User: What chemical problem does this site on a Corynebacterium flavodoxin domain-containing protein pose for an antibody Fv?

Target: MKSVIITESYFGNTATIAEELAAGLTDAGAEATVLTAEDALNGPGSSADLVILAAPTHNMGLPTEKTRAQATEKGAGRGSGAGVREWIDAASGSDARIIAVSTTTGGFMAGSAAKAAVKALKKKGVTADRGEDFTVTDVPGPLAEGEKERARAWARTLL

Starting binder: VH: EVQLQQSGAELVKPGASVKLSCKASGYTLTNLKVYWVKQRPGQGPEWIGEIDTGDDDTKFNEKFKSKATLTVDKSSSTAYIQLSSLTSEDSAVYYCSSVRYAFYEGRLYQYWGQGTTLTVSS VL: DVVMTQTPKFLLVSAGDRVTITCKASQSVDYYVAWYQQKPGQSPKLLIYYASRRYTGVPDRFTGSGYGTDFTFTISAVQAEDLAVYFCQQLKNYPLTFGGGTKLEIK

Modelled complex:
Amino acid sequence: MKSVIITESYFGNTATIAEELAAGLTDAGAEATVLTAEDALNGPGSSADLVILAAPTHNMGLPTEKTRAQATEKGAGRGSGAGVREWIDAASGSDARIIAVSTTTGGFMAGSAAKAAVKALKKKGVTADRGEDFTVTDVPGPLAEGEKERARAWARTLL
Amino acid sequence: EVQLQQSGAELVKPGASVKLSCKASGYTLTNLKVYWVKQRPGQGPEWIGEIDTGDDDTKFNEKFKSKATLTVDKSSSTAYIQLSSLTSEDSAVYYCSSVRYAFYEGRLYQYWGQGTTLTVSS
Amino acid sequence: DVVMTQTPKFLLVSAGDRVTITCKASQSVDYYVAWYQQKPGQSPKLLIYYASRRYTGVPDRFTGSGYGTDFTFTISAVQAEDLAVYFCQQLKNYPLTFGGGTKLEIK
């Protein structure tokens, strides 16, 4: 089984979750590759059986050009380049299983980029499942205790 | 000015249905959550359920799942609760609240309606 | 359902006094707790969210703390305008349950 995790991250938290998901898929016997959304858009197509989209939650949903600029103002090393929203905008019909996950501050009030991603794909006629939300404790992080382990364990269950 | 304006007081008979409204002005009900609470005199609020205005997904307190229906009309920025098969136990003040988190501001935005008094009496 | 047991139910204090209100959850809700003020005839107003974060514009005399099952809300020096009922709410597990409330009166 070939899998790809397509990620967008500004303070490292979502990238860390993507690495743990790849490790969990590898534990379960899959081939797993992590790409940024920008690299996935600029590169050749993929023939993955499983695609995981991993994005931080900005203002209840997926990052935008405006919120990416805000991340840079807060000290993120990544600029306002293309992200998961743009990957979804470019998406077309696929045989791959698509799952969306996100990082978020958690609880009722936080929103979910994963939920927004599934909705955006549905509008394009592309089926996707909502995966897990992983908690960060503040804007730069860190991830809440146990979330890295939870991500790896959850990914082992996907095969 | 940002506010949630709820519909006026209702007096209804047992067995009827009623639809209460909650209209946003100064902002739109997009990409946020609206939830509803029931409050009887001298008691704390009771959470009824919520609607995510992004996809119309709902969650309910099981106690209210067969009693309440939640909807949003995004074009008019109005949320609704419909209460069915009314009894005297449904007499209360009903509040709506909208909630949105602005991530990089580190800031929650929550607004409450002024409440609607529902009286169920024969 | 997570039960939020709020104590005390009633407080009568003097201006300048310190007020402490507690909520105990029947199971862990981590830090997902909010505190509200409801003045007579008004809707609730959010004071504290995520157990300890003050909502915008809330004076610093209002503080919250706690994690897991035990939560505390404090008014460091009560003012006459603080006359209200105060509620906690847990925001981790549906349904998002409230405490029974604490009525605060000032001599």

Expert: It is mostly loops, mixing polar backbone with greasy side chains, beside lysine-bearing helices. A binder must cover the greasy parts without stranding polar groups. All structures and outcomes here are computed predictions, unverified by experiment. Numbering is sequential along each chain, and binder residues are marked heavy or light.

User: Suppose heavy Y104H is introduced in CDR-H3, where Tyr104 has no reliable contacts because the starting pose is uncertain. What happens to binding?

Expert: It probably weakens. The pose stays uncertain, so contacts cannot say why.

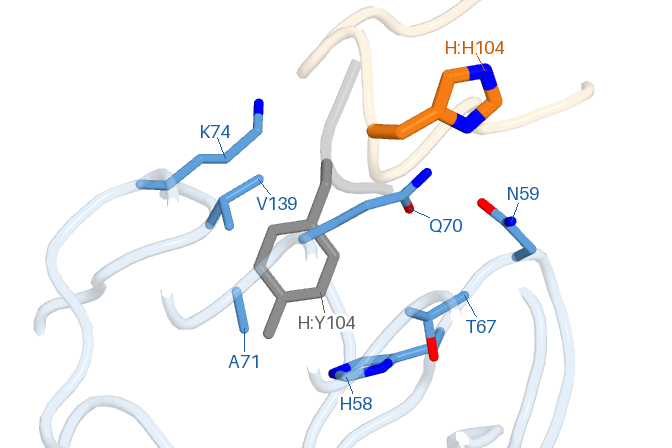
Heavy Y104H near target His58, Gln70 and Val139, with the old side chain gray, the new one orange and target residues blue. Throughout, dashed lines are the polar contacts of just the one model drawn; the text counts only contacts that most of the models share.

User: Heavy Phe103 has no reliable contacts either. Does F103T make a stronger or weaker binder?

Expert: Much stronger, the model predicts, and it becomes the current lead. A defined pose appears, with heavy Thr103 against target His58 and Val139, hydrogen-bonding to Asn59 through both its backbone and its side chain. A small polar residue probably fits this loop better than a ring.

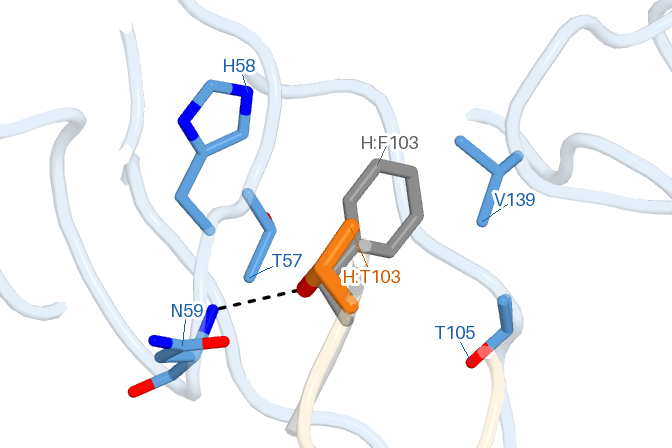
Heavy F103T with target His58, Asn59 and Val139.

User: Light Tyr32, in CDR-L1, hydrogen-bonds to target Thr105's backbone and lies against Gly106 and Gly107. How would you describe the impact of Y32E?

Expert: Negligible, most likely, so the lead stays. Glutamate bonds to the backbone of target Gly107 and Phe108. Losses elsewhere may offset that, including heavy Asp55's salt bridge to target Lys115.

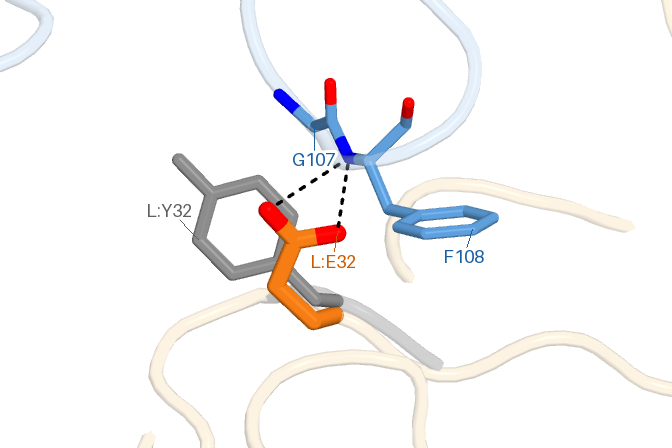
Light Y32E with target Gly107 and Phe108, the old binder laid onto the new pose.

User: Does replacing that same tyrosine through light Y32H damage the interface?

Expert: No, binding likely holds, and the lead is unchanged. Histidine still covers both target glycines, though the bond to Thr105 goes, suggesting it is dispensable.

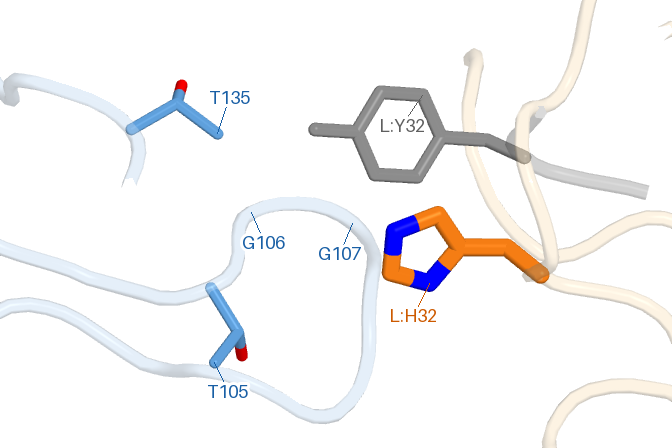
Light Y32H with target Thr105, Gly106 and Gly107.

User: Does the light Y32R mutant, at the same glycine loop, bind less well than the current lead?

Expert: Yes, far less well in the prediction. No dependable pose remains. Arginine's length or positive charge may suit this spot poorly.

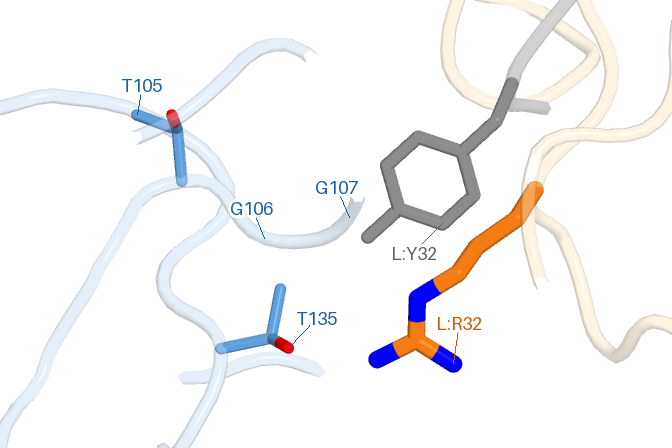
Light Y32R with target Thr105, Gly106 and Gly107.

User: Heavy Tyr104 now hydrogen-bonds to target His58 and nestles among Phe11, Thr67, Gln70, Ala71, Lys74 and Val139. Suppose it is replaced through Y104S?

Expert: Binding probably weakens sharply. The model cannot place the binder with confidence, presumably because serine leaves that pocket largely empty.

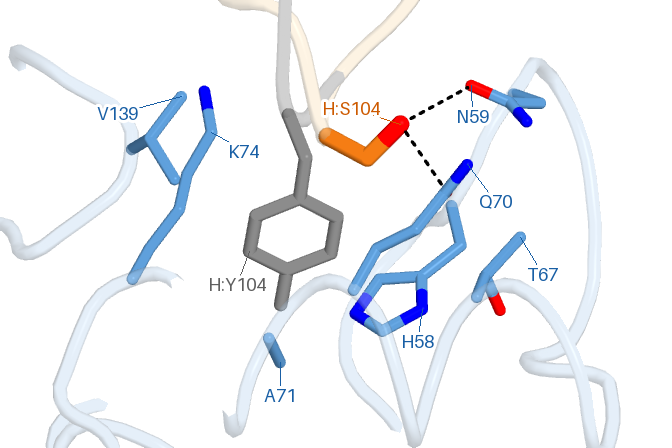
Heavy Y104S with target His58, Gln70, Ala71 and Val139.

User: Heavy Ala102 grazes target Asn59, and heavy Leu108 rests on Met109. With A102R and L108T together, is the binder stronger or weaker?

Expert: Much weaker, by prediction. The pose becomes uncertain. Arginine may crowd the loop, or threonine may cover the methionine poorly, but neither substitution can be blamed individually.

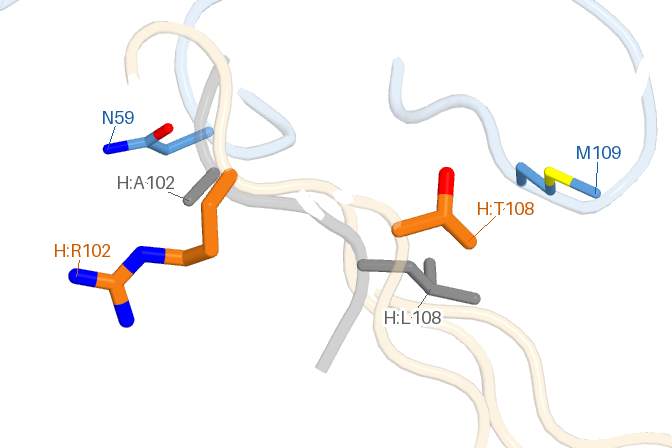
Heavy A102R and L108T with target Asn59 and Met109.

User: What is the impact of heavy Y104K, in the tyrosine's pocket beside target His58?

Expert: Strongly negative, most likely. Again no reliable pose emerges. Lysine has reach but no flat ring, and would probably bring positive charge near target Lys74.

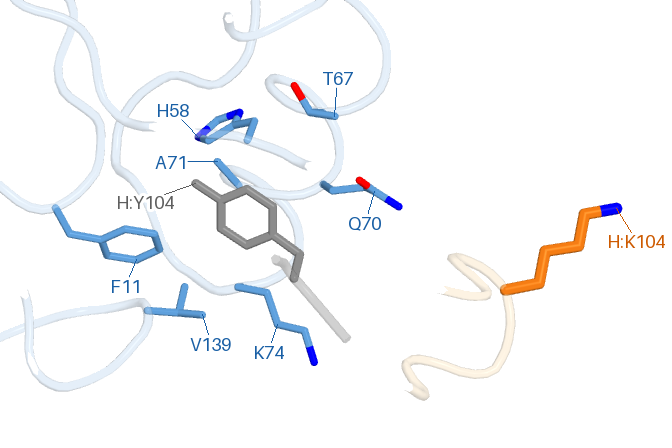
Heavy Y104K with target Phe11, His58 and Lys74, the mutant laid onto the earlier design's pose.

User: Heavy Arg100 only brushes target Met60. Does R100Y damage the interface?

Expert: No, it likely benefits binding, and this mutant becomes the current lead. Tyrosine lies against both target Asn59 and Met60, its ring probably offering the methionine a better surface.

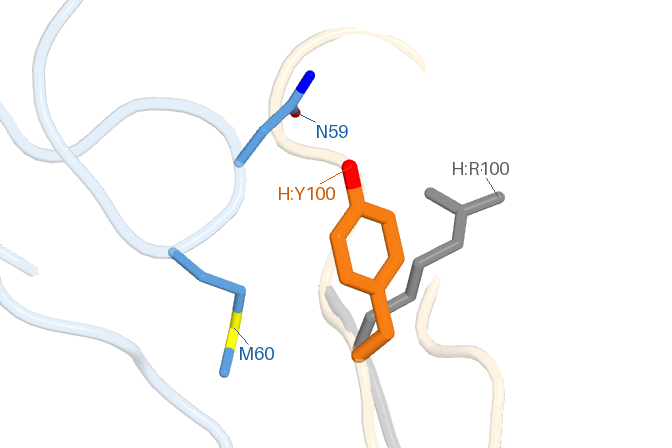
Heavy R100Y with target Asn59 and Met60.

User: Heavy Tyr104 still fills its pocket, while light Tyr31 skims target Thr105 and Thr135 through Thr137. Does combining heavy Y104S with light Y31N give poorer binding than the current lead?

Expert: Yes, much poorer, the model suggests. Serine contacts only target Gln70 and Lys74, and asparagine makes no lasting contact. Since Y104S alone hurts the earlier lead, it is the likelier cause.

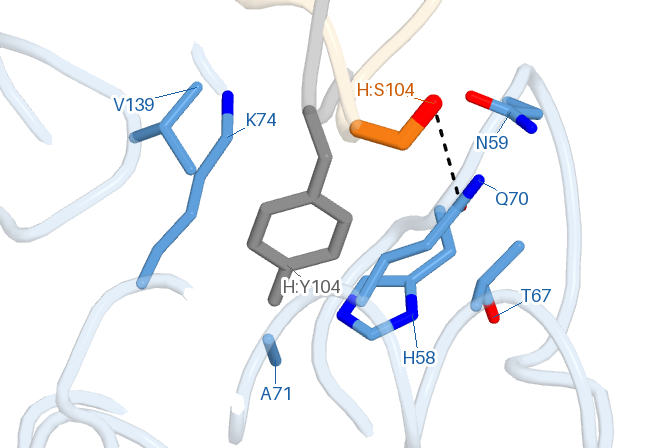
Heavy Y104S with target His58, Gln70 and Lys74.

User: Suppose heavy Y104H goes into this lead, putting a different ring in that pocket. What happens?

Expert: Binding probably weakens greatly. Histidine touches only target Gln70, and heavy Thr103 loses contact with Val139. The smaller, more polar ring apparently cannot span the pocket.

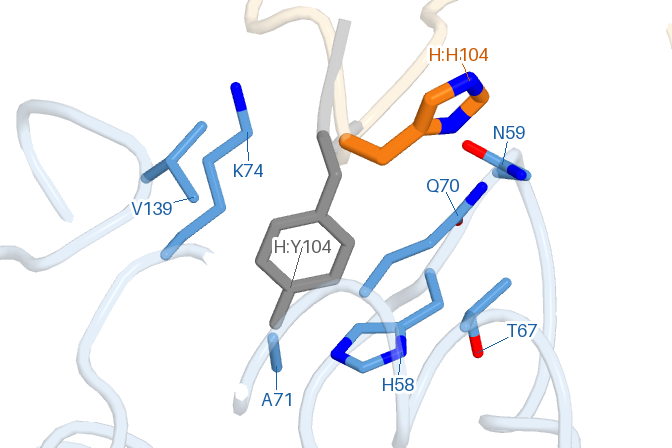
Heavy Y104H with target His58, Gln70 and Val139.

User: Heavy Thr103 sits against target His58 and Val139 and bonds twice to Asn59. Is T103Y stronger or weaker?

Expert: Weaker, as modelled. Tyrosine keeps the packing and reaches target Thr105, but loses the side-chain bond to Asn59's backbone. Phenylalanine cannot make that bond either, which may explain the preference for threonine.

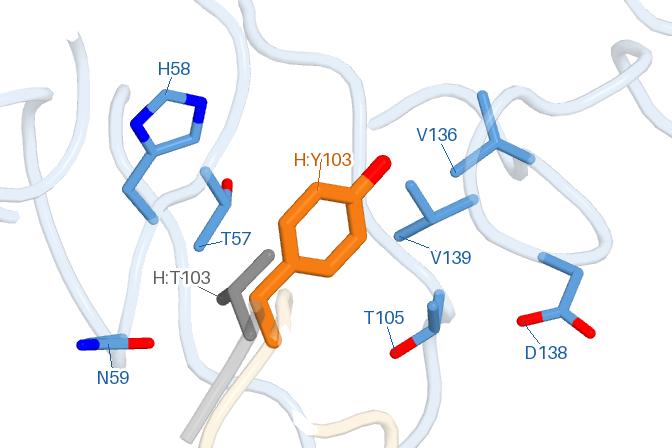
Heavy T103Y with target His58, Asn59, Thr105 and Val139.

User: Heavy Glu50, in CDR-H2, lies against target Phe108, and heavy Ala102 still grazes Asn59. What is the impact of E50F with A102N?

Expert: Positive, most likely, making this the current lead. Heavy Phe50 meets target Phe108, while heavy Asn102 hardly touches Asn59. Light Tyr94 also gains contact with Phe108, and heavy Tyr100 bonds to Asn59. Replacing a charge with a ring beside a greasy residue plausibly helps, though neither substitution is seen alone.

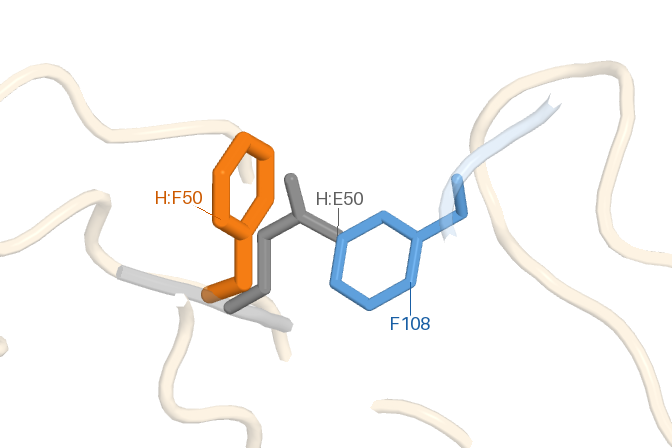
Heavy E50F with target Phe108.

User: Light Tyr94, in CDR-L3, now leans on target Phe108. Does Y94F damage the interface?

Expert: No, binding likely holds, and the lead stays. Phenylalanine keeps the contact, so the hydroxyl seems unimportant.

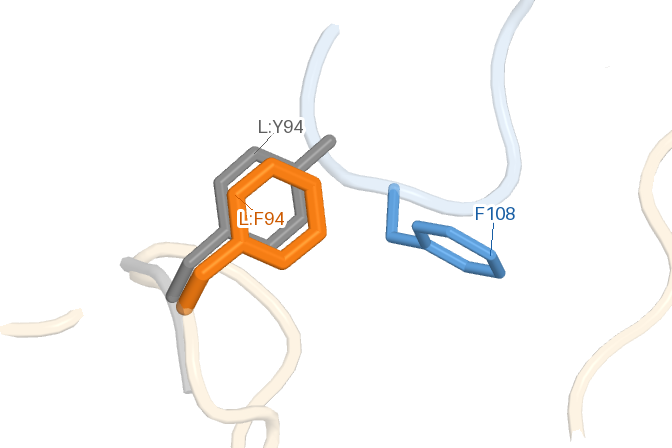
Light Y94F with target Phe108.

User: Light Tyr32 still covers the target glycines and bonds to Thr105. Does Y32R bind less well than this lead?

Expert: Yes, less well, the model predicts. Arginine keeps that packing and bonds to the backbone of target Thr105 and Gly106, so local contacts do not explain the decline. Changes elsewhere may: heavy Tyr100 loses its bond to target Asn59, and heavy Lys74 nears the like-charged target Lys119.

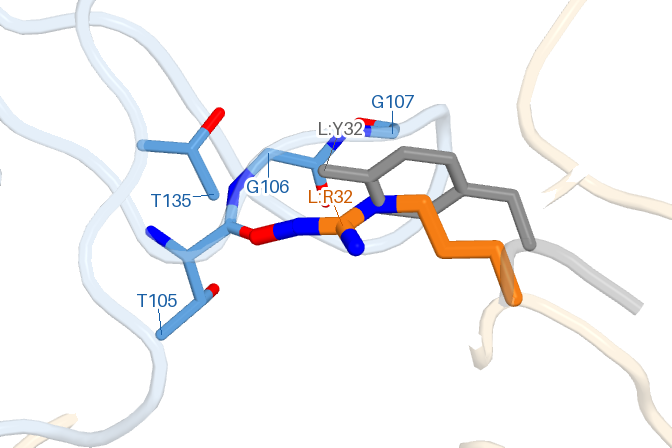
Light Y32R with target Thr105, Gly106 and Gly107.

User: Which design is best overall?

Expert: The one carrying heavy E50F, R100Y, A102N and F103T. It has a confidently modelled interface and is predicted to bind far better than the start.

Its sequence: VH: EVQLQQSGAELVKPGASVKLSCKASGYTLTNLKVYWVKQRPGQGPEWIGFIDTGDDDTKFNEKFKSKATLTVDKSSSTAYIQLSSLTSEDSAVYYCSSVYYNTYEGRLYQYWGQGTTLTVSS VL: DVVMTQTPKFLLVSAGDRVTITCKASQSVDYYVAWYQQKPGQSPKLLIYYASRRYTGVPDRFTGSGYGTDFTFTISAVQAEDLAVYFCQQLKNYPLTFGGGTKLEIK

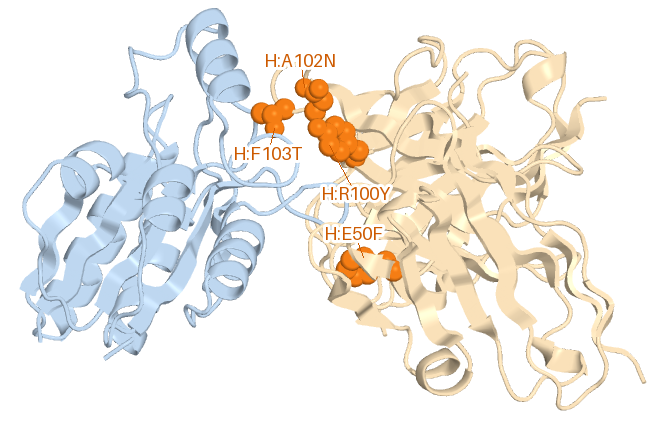
The whole final complex, with the target pale blue, the binder pale orange and side chains that differ from the start as orange spheres.

User: What does this target want from a binder?

Expert: The predictions favor tyrosine at heavy 104 to fill the pocket by target His58, threonine at heavy 103 to bond with Asn59, and tyrosine at heavy 100 over Met60. They favor rings and greasy side chains around target Phe108 and Met109, including heavy Tyr35, Phe50 and Leu108, light Leu91 and Leu96, and either tyrosine or phenylalanine at light 94. Heavy Asp52, Asp55 and Asp57 pair with target Lys115, though no substitution probes them. Light 32 accepts tyrosine, histidine or glutamate.

The model disfavors arginine at light 32, bulky rings at heavy 103, serine, histidine or lysine at heavy 104, and heavy A102R paired with L108T.